A nanobody against an (S)-ureidoglycine aminohydrolase cupin domain-containing protein

The target was this cupin domain-containing protein: MSQIGIEKGLSLQEAKRRGVFAWPTWECAASIFPWTYDADEECYLLEGRVEVTPEGGEPVSFGAGDYVRFPAGMSCTWRVIEPVRKHYVFR

The starting nanobody, numbered sequentially along its chain, was: QVQLVESGGGLVQAGGSLRLSCAASGSIFRLNSMGWYRQAPGKQRELVAVIYSDGLTIYADSVEGRSTISSDNAKNTVYLQLSSLKPEDTAVYYCNANYDRGDGPPDVEMYWGQGTQVTVSS

This is the structural model for those sequences.
């Protein structure tokens, strides 16, 4: 099973260079929900604090300023602790 | 369904200014963001400016200091004021909006307008 990848504290300048702001924007209030990835996802969080727990795995935390990759095929539980704003793309 | 209509494009001399408008209409549940993007011939579409639901703004480096994005949420309209225009600003400018459909997370629809031409002569 592939792992969640995190680049912590990606600068705004580097996020712009990667073109993340042309990707769809998602916002989510504090909540807990299950999710299954049908495709790899890359995202950049502008705001929020989140804990994602893969099925059978350990929780992974990330938040504002982090660039995160999620592997296709992973089932998980999202725990949004502080409201999220992110741009994301599926690969 | 959401429809986006851009206006305000045209021909302008270098050093001039334009104000672009984008009005959203249709069934809108919750706006996440609206923004302006541009595409010059033979180039990829690039960010110009984006404004989020709480008024946060992000600008492309190429227009920072010479552009202002603003919104009138009562009218579901976003504006882009461009000044000190350069020939390199010549492009089709597209409005973009991201709306939540209300079907639960994560469920976002992204809409694009048909674009408005901006041509900056030297």
């Amino acid at each position: 099973m592939s792992q969640i990848g995190i680049e912590k504290g990606l600068s705004l300048q580097e996020a712009k260079r990667r073109g993340v702001f042309a990707w769809p924007t998602w916002e989510c209030a504090a909540s807990i929900f299950p999710w299954t990835y049908d495709a790899d996802e890359e995202c950049y969080l502008l705001e929020g604090r989140v804990e994602v727990t893969p099925e059978g795995g350990e929780p992974v935390s990330f938040g504002a300023g982090d660039y995160v990759r999620f592997p296709a095929g992973m089932s998980c539980t999202w725990r949004v602790i502080e409201p999220v704003r992110k741009h994301y793309v599926f690969r | 369904q959401v429809q986006l209509v851009e206006s305000g494009g045209g021909l302008v001399q270098a050093g001039g200014s334009l104000r672009l408008s984008c009005a959203a209409s249709g069934s809108i549940f919750r706006l996440n963001s609206m923004g302006w993007y541009r595409q010059a011939p033979g180039k990829q579409r690039e960010l110009v400016a984006v404004i989020y639901s709480d008024g946060l703004t992000i600008y492309a480096d190429s227009v920072e200091g010479r552009s202002t994005i603003s919104s009138d949420n009562a009218k579901n309209t976003v504006y882009l004021q461009l000044s000190s225009l350069k020939p390199e600003d010549t492009a089709v400018y597209y409005c973009n909006a991201n709306y939540d459909r209300g079907d639960g997370p994560p469920d976002v629809e992204m809409y694009w307008g048909q674009g408005t031409q901006v041509t900056v002569s030297s």

Nothing was measured in a lab, so every structure was computed and every effect was judged from the predicted interface.

We began with the binder carrying Pro106Asp, in CDR3, which was predicted to outperform the starting design. The proline had rested against target Trp35. The aspartate instead formed a salt bridge with target Lys86, hydrogen-bonded through its backbone to Tyr88, and packed against Tyr88 and Phe90. These contacts apparently outweighed the nearby negative charge of target Glu41. Elsewhere, binder Arg30 and Leu56 gained contacts and Ser53 lost its bond to target Arg85. This design became the incumbent, our best so far.

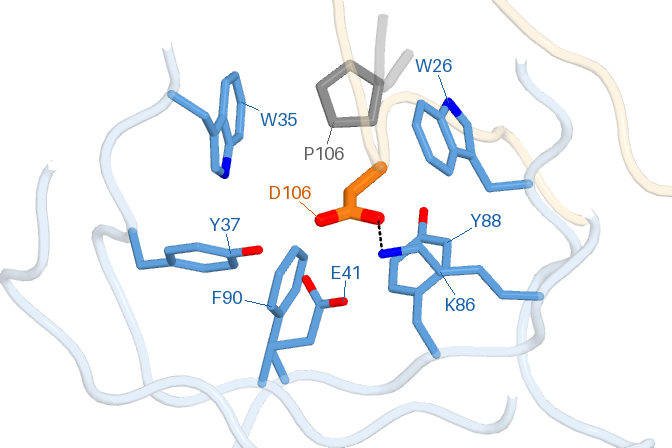
Pro106Asp near target Trp35, Glu41, Lys86, Tyr88 and Phe90, with the old side chain gray, the new one orange and target residues blue. In every panel, a dashed line is a polar contact in that particular model; the text counts only contacts that most of the models share.

For Asp107Trp, next door, the affinity prediction was no departure from the incumbent. The aspartate had only grazed target Trp26 and Tyr88, and the tryptophan only grazed Trp35 and Tyr88. A large ring adds little unless it is buried, and the mutation was dropped.

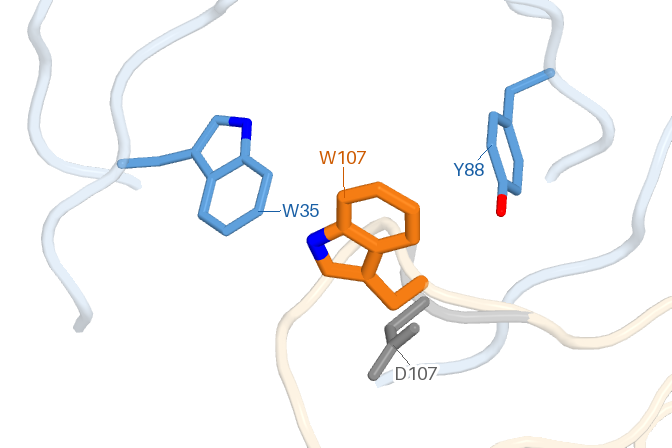
Asp107Trp with target Trp35 and Tyr88.

As a result of Asn32Ser, in CDR1, predicted affinity held, and the incumbent stayed. Serine gave up the asparagine's packing on target Thr25, but kept both the hydrogen bond to that residue's backbone and the contact with Glu27. A smaller polar group seemed sufficient.

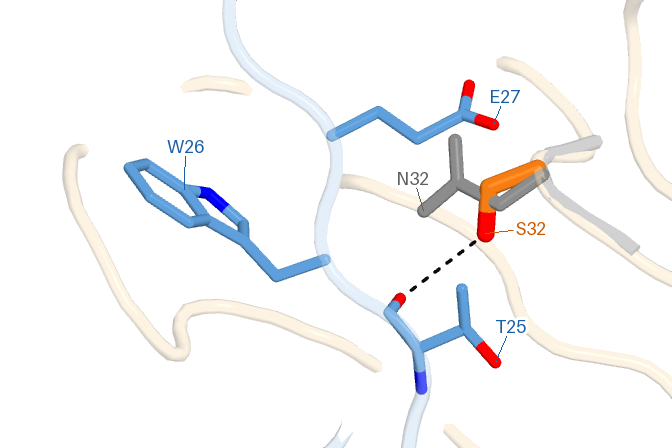
Asn32Ser with target Thr25, Trp26 and Glu27.

When Asp54Pro was made in CDR2, predicted binding went down sharply. The aspartate had formed a salt bridge with target Arg85, despite lying near Glu47. Proline removes that charge and constrains the backbone, and either could have mattered, but the variant could not be placed reliably enough to tell. We kept the aspartate.

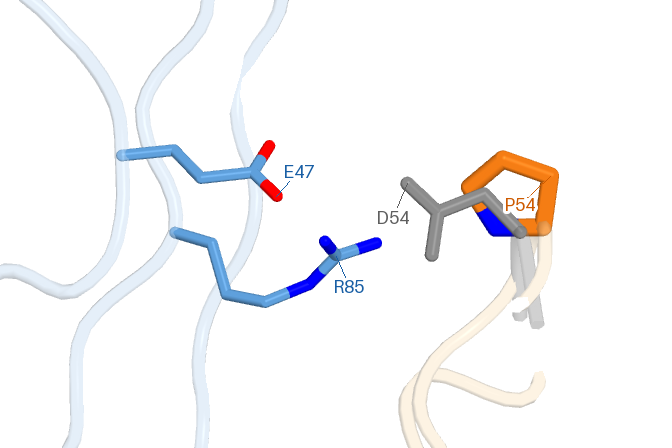
Asp54Pro with target Glu47 and Arg85.

Relative to the incumbent, Asp100Asn in CDR3 made the nanobody a better predicted binder. The aspartate had just brushed target Trp26 and Glu27, whereas the asparagine hydrogen-bonded to the backbone of Glu27. A neutral amide can donate a hydrogen bond and plausibly sits more comfortably beside an acid. The mutation was carried forward, even though binder Asp106 lost its salt bridge with target Lys86.

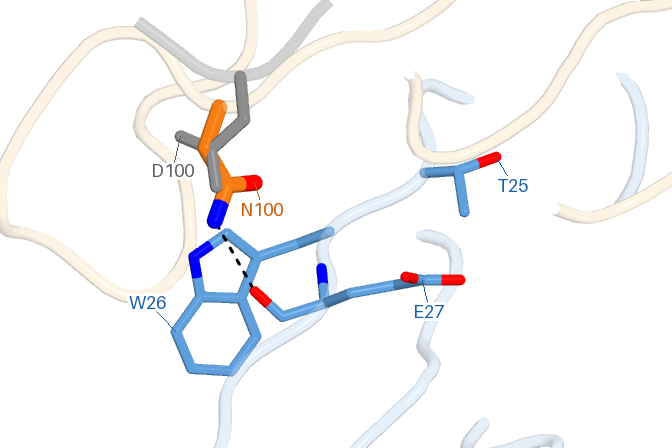
Asp100Asn with target Thr25, Trp26 and Glu27.

Back in CDR1, the binder carrying Asn32Lys was predicted to underperform the incumbent. Lysine still touched target Glu27, but formed no salt bridge and lost both the packing and the backbone hydrogen bond at Thr25. Binder Arg30, Ser33 and Ser53 also lost contacts. Since serine had been tolerated, a short hydrogen-bonding side chain seemed the better fit, and Asn32 stayed.

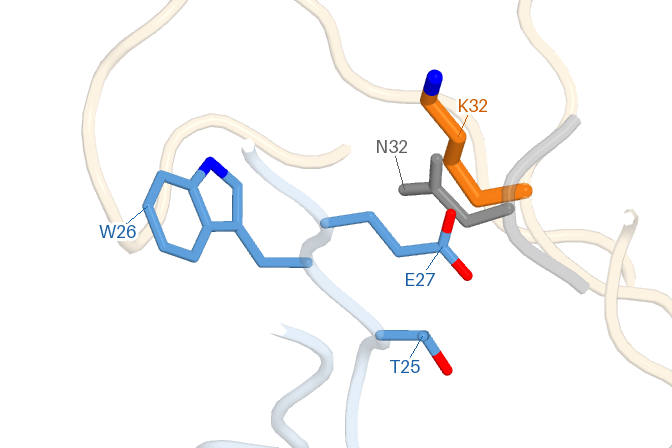
Asn32Lys with target Thr25, Trp26 and Glu27.

For Asp54Glu, the affinity prediction was a decline from the incumbent. The charge was unchanged, yet the salt bridge with target Arg85 dwindled to a faint contact, and binder Leu56 came off target Leu46. Together with the proline result, this suggested that the site needed an acid of aspartate's length, so we retained it.

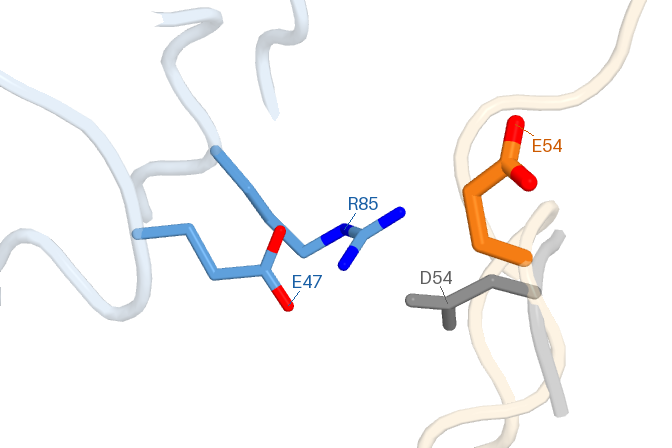
Asp54Glu with target Glu47 and Arg85.

The next step combined Asn32Tyr in CDR1 with Ser53Lys and Leu56Lys in CDR2, and predicted affinity decreased steeply. Tyr32 packed along target Thr25, Trp26 and Glu27, shifting its hydrogen bond from the backbone of Thr25 to that of Glu27. Lys53 lost the serine's bond to Glu27 and found no stable partner. Lys56 traded packing on target Leu46 for a salt bridge with Glu47. Binder Arg30, Ser33 and Tyr52 lost contacts too. No single mutation could be blamed, and none was kept.

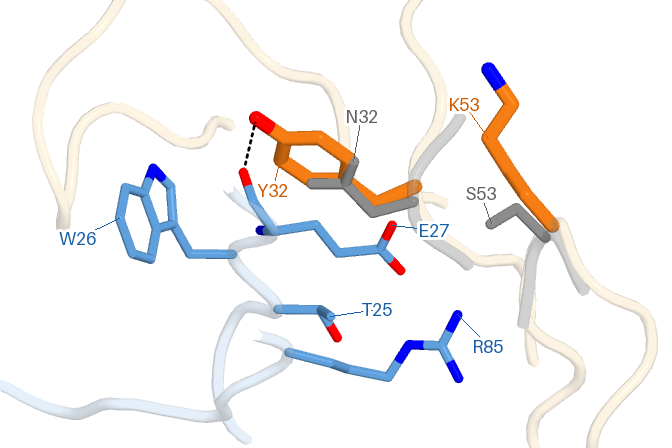
Asn32Tyr and Ser53Lys with target Thr25, Trp26, Glu27 and Arg85.

With Ile58Thr, in CDR2, predicted binding went far down. Isoleucine had packed against target Phe21. The threonine lay against Ile81 instead, in a shifted pose where binder Arg30, Tyr52 and Leu56 lost contacts. The smaller, more polar side chain probably gave up a hydrophobic anchor that helped position the nanobody. We kept Ile58.

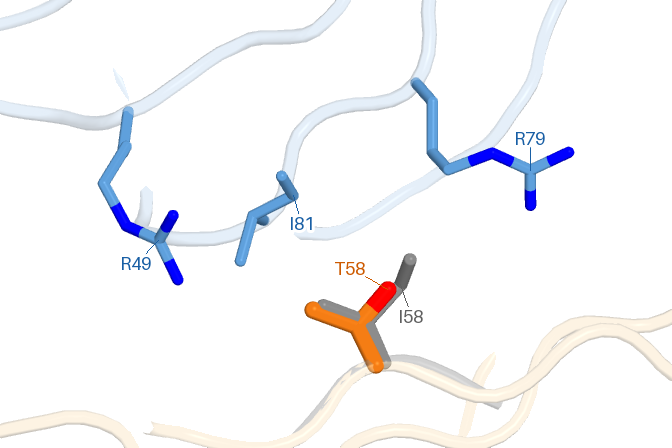
Ile58Thr with target Arg49, Arg79 and Ile81, the old binder laid onto the new pose.

Relative to the incumbent, Val108Ala in CDR3 gave a poorer predicted binder. Valine had touched target Pro24, Thr25, Trp26 and Tyr88. Alanine kept the aromatic contacts and the backbone hydrogen bond to Tyr88, but no longer reached Pro24 or Thr25, and binder Arg30 and Ser33 lost contacts. A methyl group was apparently too small for this space, and it was not adopted.

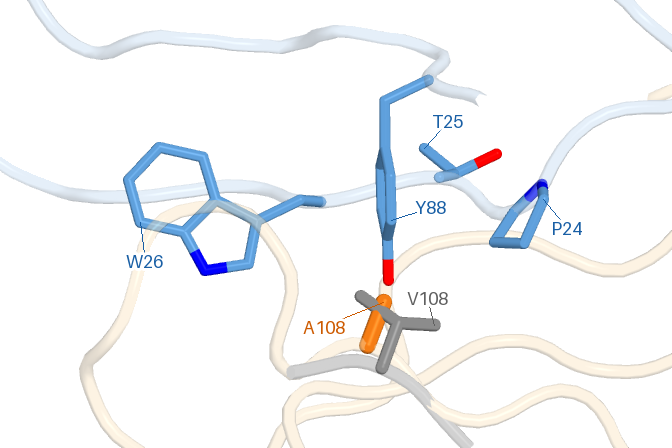
Val108Ala with target Pro24, Thr25, Trp26 and Tyr88.

The binder carrying Tyr52Ser, in CDR2, was predicted to fall far short of the incumbent. The tyrosine had packed against target Thr25, Leu46, Arg85 and His87 while hydrogen-bonding to His87. The serine variant gave no trustworthy pose. Serine has a hydroxyl but lacks the ring's reach and surface, which likely held this region together. Tyr52 remained.

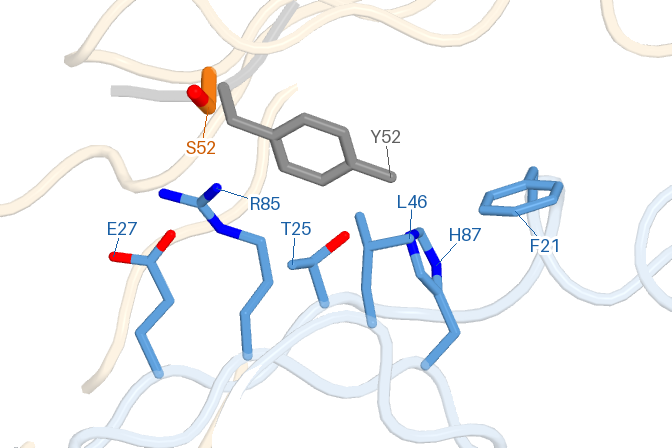
Tyr52Ser laid onto the earlier design's pose, with target Thr25, Leu46, Arg85 and His87.

For Arg30His, in CDR1, the affinity prediction was essentially no change, and the incumbent stood. The arginine's salt bridge with target Glu27 disappeared, and histidine made no lasting contact. That bridge therefore seemed dispensable, and its loss in earlier steps was probably not what had hurt them.

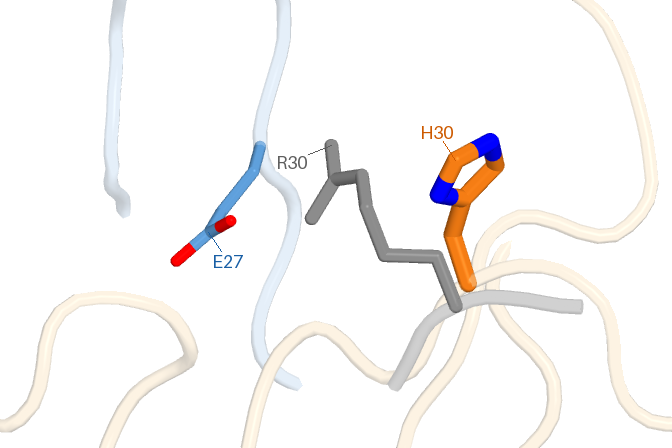
Arg30His with target Glu27.

As a result of Val108Glu, predicted affinity decreased. Glutamate touched target Pro24 and Tyr88 and hydrogen-bonded to Tyr88, but lost the valine's packing on Thr25 and Trp26. Binder Leu56 also left target Leu46. Read alongside alanine, this pointed to a site that wanted compact nonpolar bulk, so Val108 stayed.

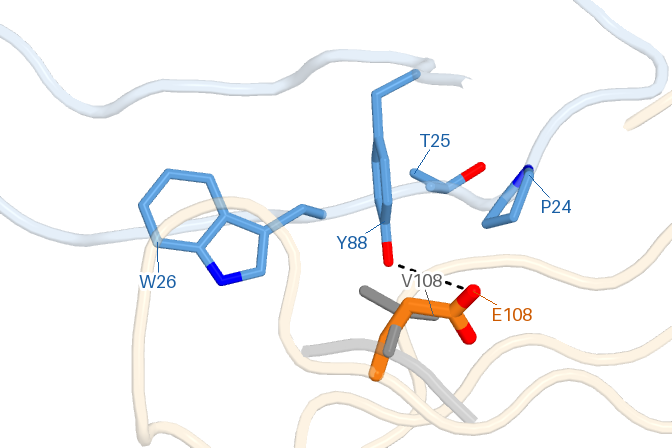
Val108Glu with target Pro24, Thr25, Trp26 and Tyr88.

When Leu31Phe in CDR1 was made together with Arg101Val and Asp103Leu in CDR3, predicted binding went up. Positions 31 and 101 had no persistent target contact before or after, and position 103 went from none to lightly brushing target Trp26 and Phe33. These contacts did not explain the gain. A change in loop shape was possible, but no mutation could be credited alone. All three entered the incumbent.

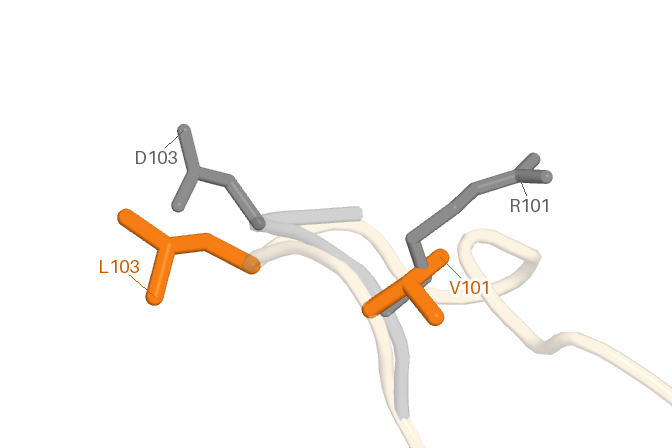
Asp103Leu and Arg101Val, with no target residue close enough to be drawn.

Relative to that incumbent, Asn98Lys in CDR3 made a much poorer predicted binder. Asparagine had packed on target Pro24 and Thr25 and hydrogen-bonded to the backbone of Thr25. Lysine kept the packing and reached Trp23, but lost the bond. It probably also put a charge in a tight space with no acidic partner. We set it aside.

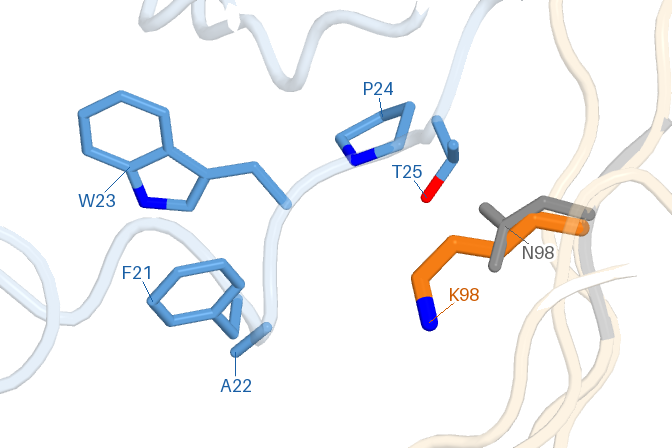
Asn98Lys with target Trp23, Pro24 and Thr25.

The binder carrying Ser33Trp, in CDR1, was predicted to underperform the incumbent by a wide margin. Like serine, tryptophan packed on and hydrogen-bonded to target Thr25, and it also reached His87. However, binder Asn32 lost its packing on Thr25, and binder Tyr52 lost its packing on both Thr25 and His87. The bulky ring seemed to crowd out its neighbors, and we kept the serine.

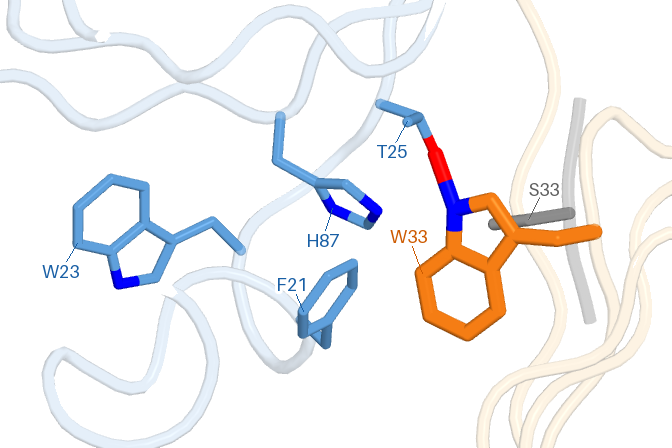
Ser33Trp with target Thr25 and His87.

With Leu56Gly, in CDR2, predicted binding stayed put. By this point the leucine only skimmed target Glu47 and Arg85, and glycine made no regular contact. The side chain appeared to contribute little, and the incumbent was unchanged.

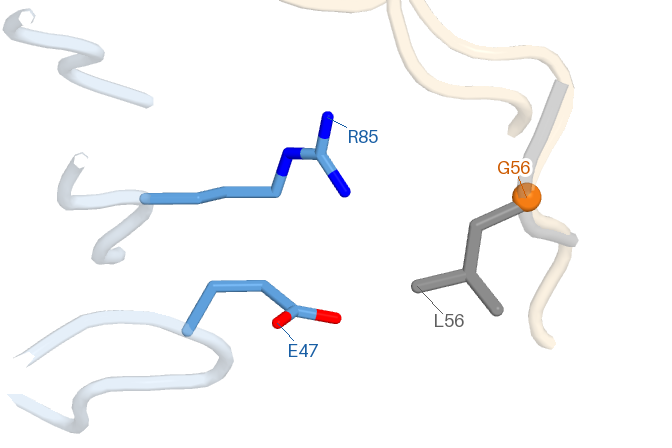
Leu56Gly with target Glu47 and Arg85.

The best design overall thus carried Leu31Phe, Asp100Asn, Arg101Val, Asp103Leu and Pro106Asp. It was predicted to bind far better than the start, with a confidently modelled interface, and its sequence was: QVQLVESGGGLVQAGGSLRLSCAASGSIFRFNSMGWYRQAPGKQRELVAVIYSDGLTIYADSVEGRSTISSDNAKNTVYLQLSSLKPEDTAVYYCNANYNVGLGPDDVEMYWGQGTQVTVSS

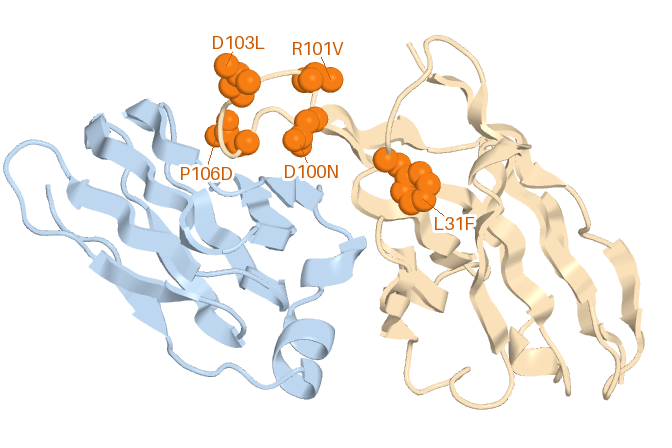
The whole final complex, with the target pale blue, the binder pale orange and the side chains that differ from the start as orange spheres.

So what did this target want? Along its strand from Thr25 to Glu27, the predictions favored small polar binder side chains: asparagine or serine at 32, serine at 33, and asparagine at 98 and 100. In CDR2 they favored the aromatic Tyr52 against target Leu46 and His87, the short acid Asp54 against Arg85, and the hydrophobic Ile58 against Phe21. In CDR3 they favored Asp106 beside target Tyr88 and Phe90, and the nonpolar Val108 against Pro24 through Trp26. Binder Tyr37, Leu47, Asp61, Pro105 and Met110 also made contacts but were never varied, while positions 30, 56 and 107 tolerated the changes tried.

The predictions argued against lysine at binder positions 32 and 98, bulk at 33, proline or a longer acid at 54, an acid at 108, and shrinking the side chains at 52, 58 or 108.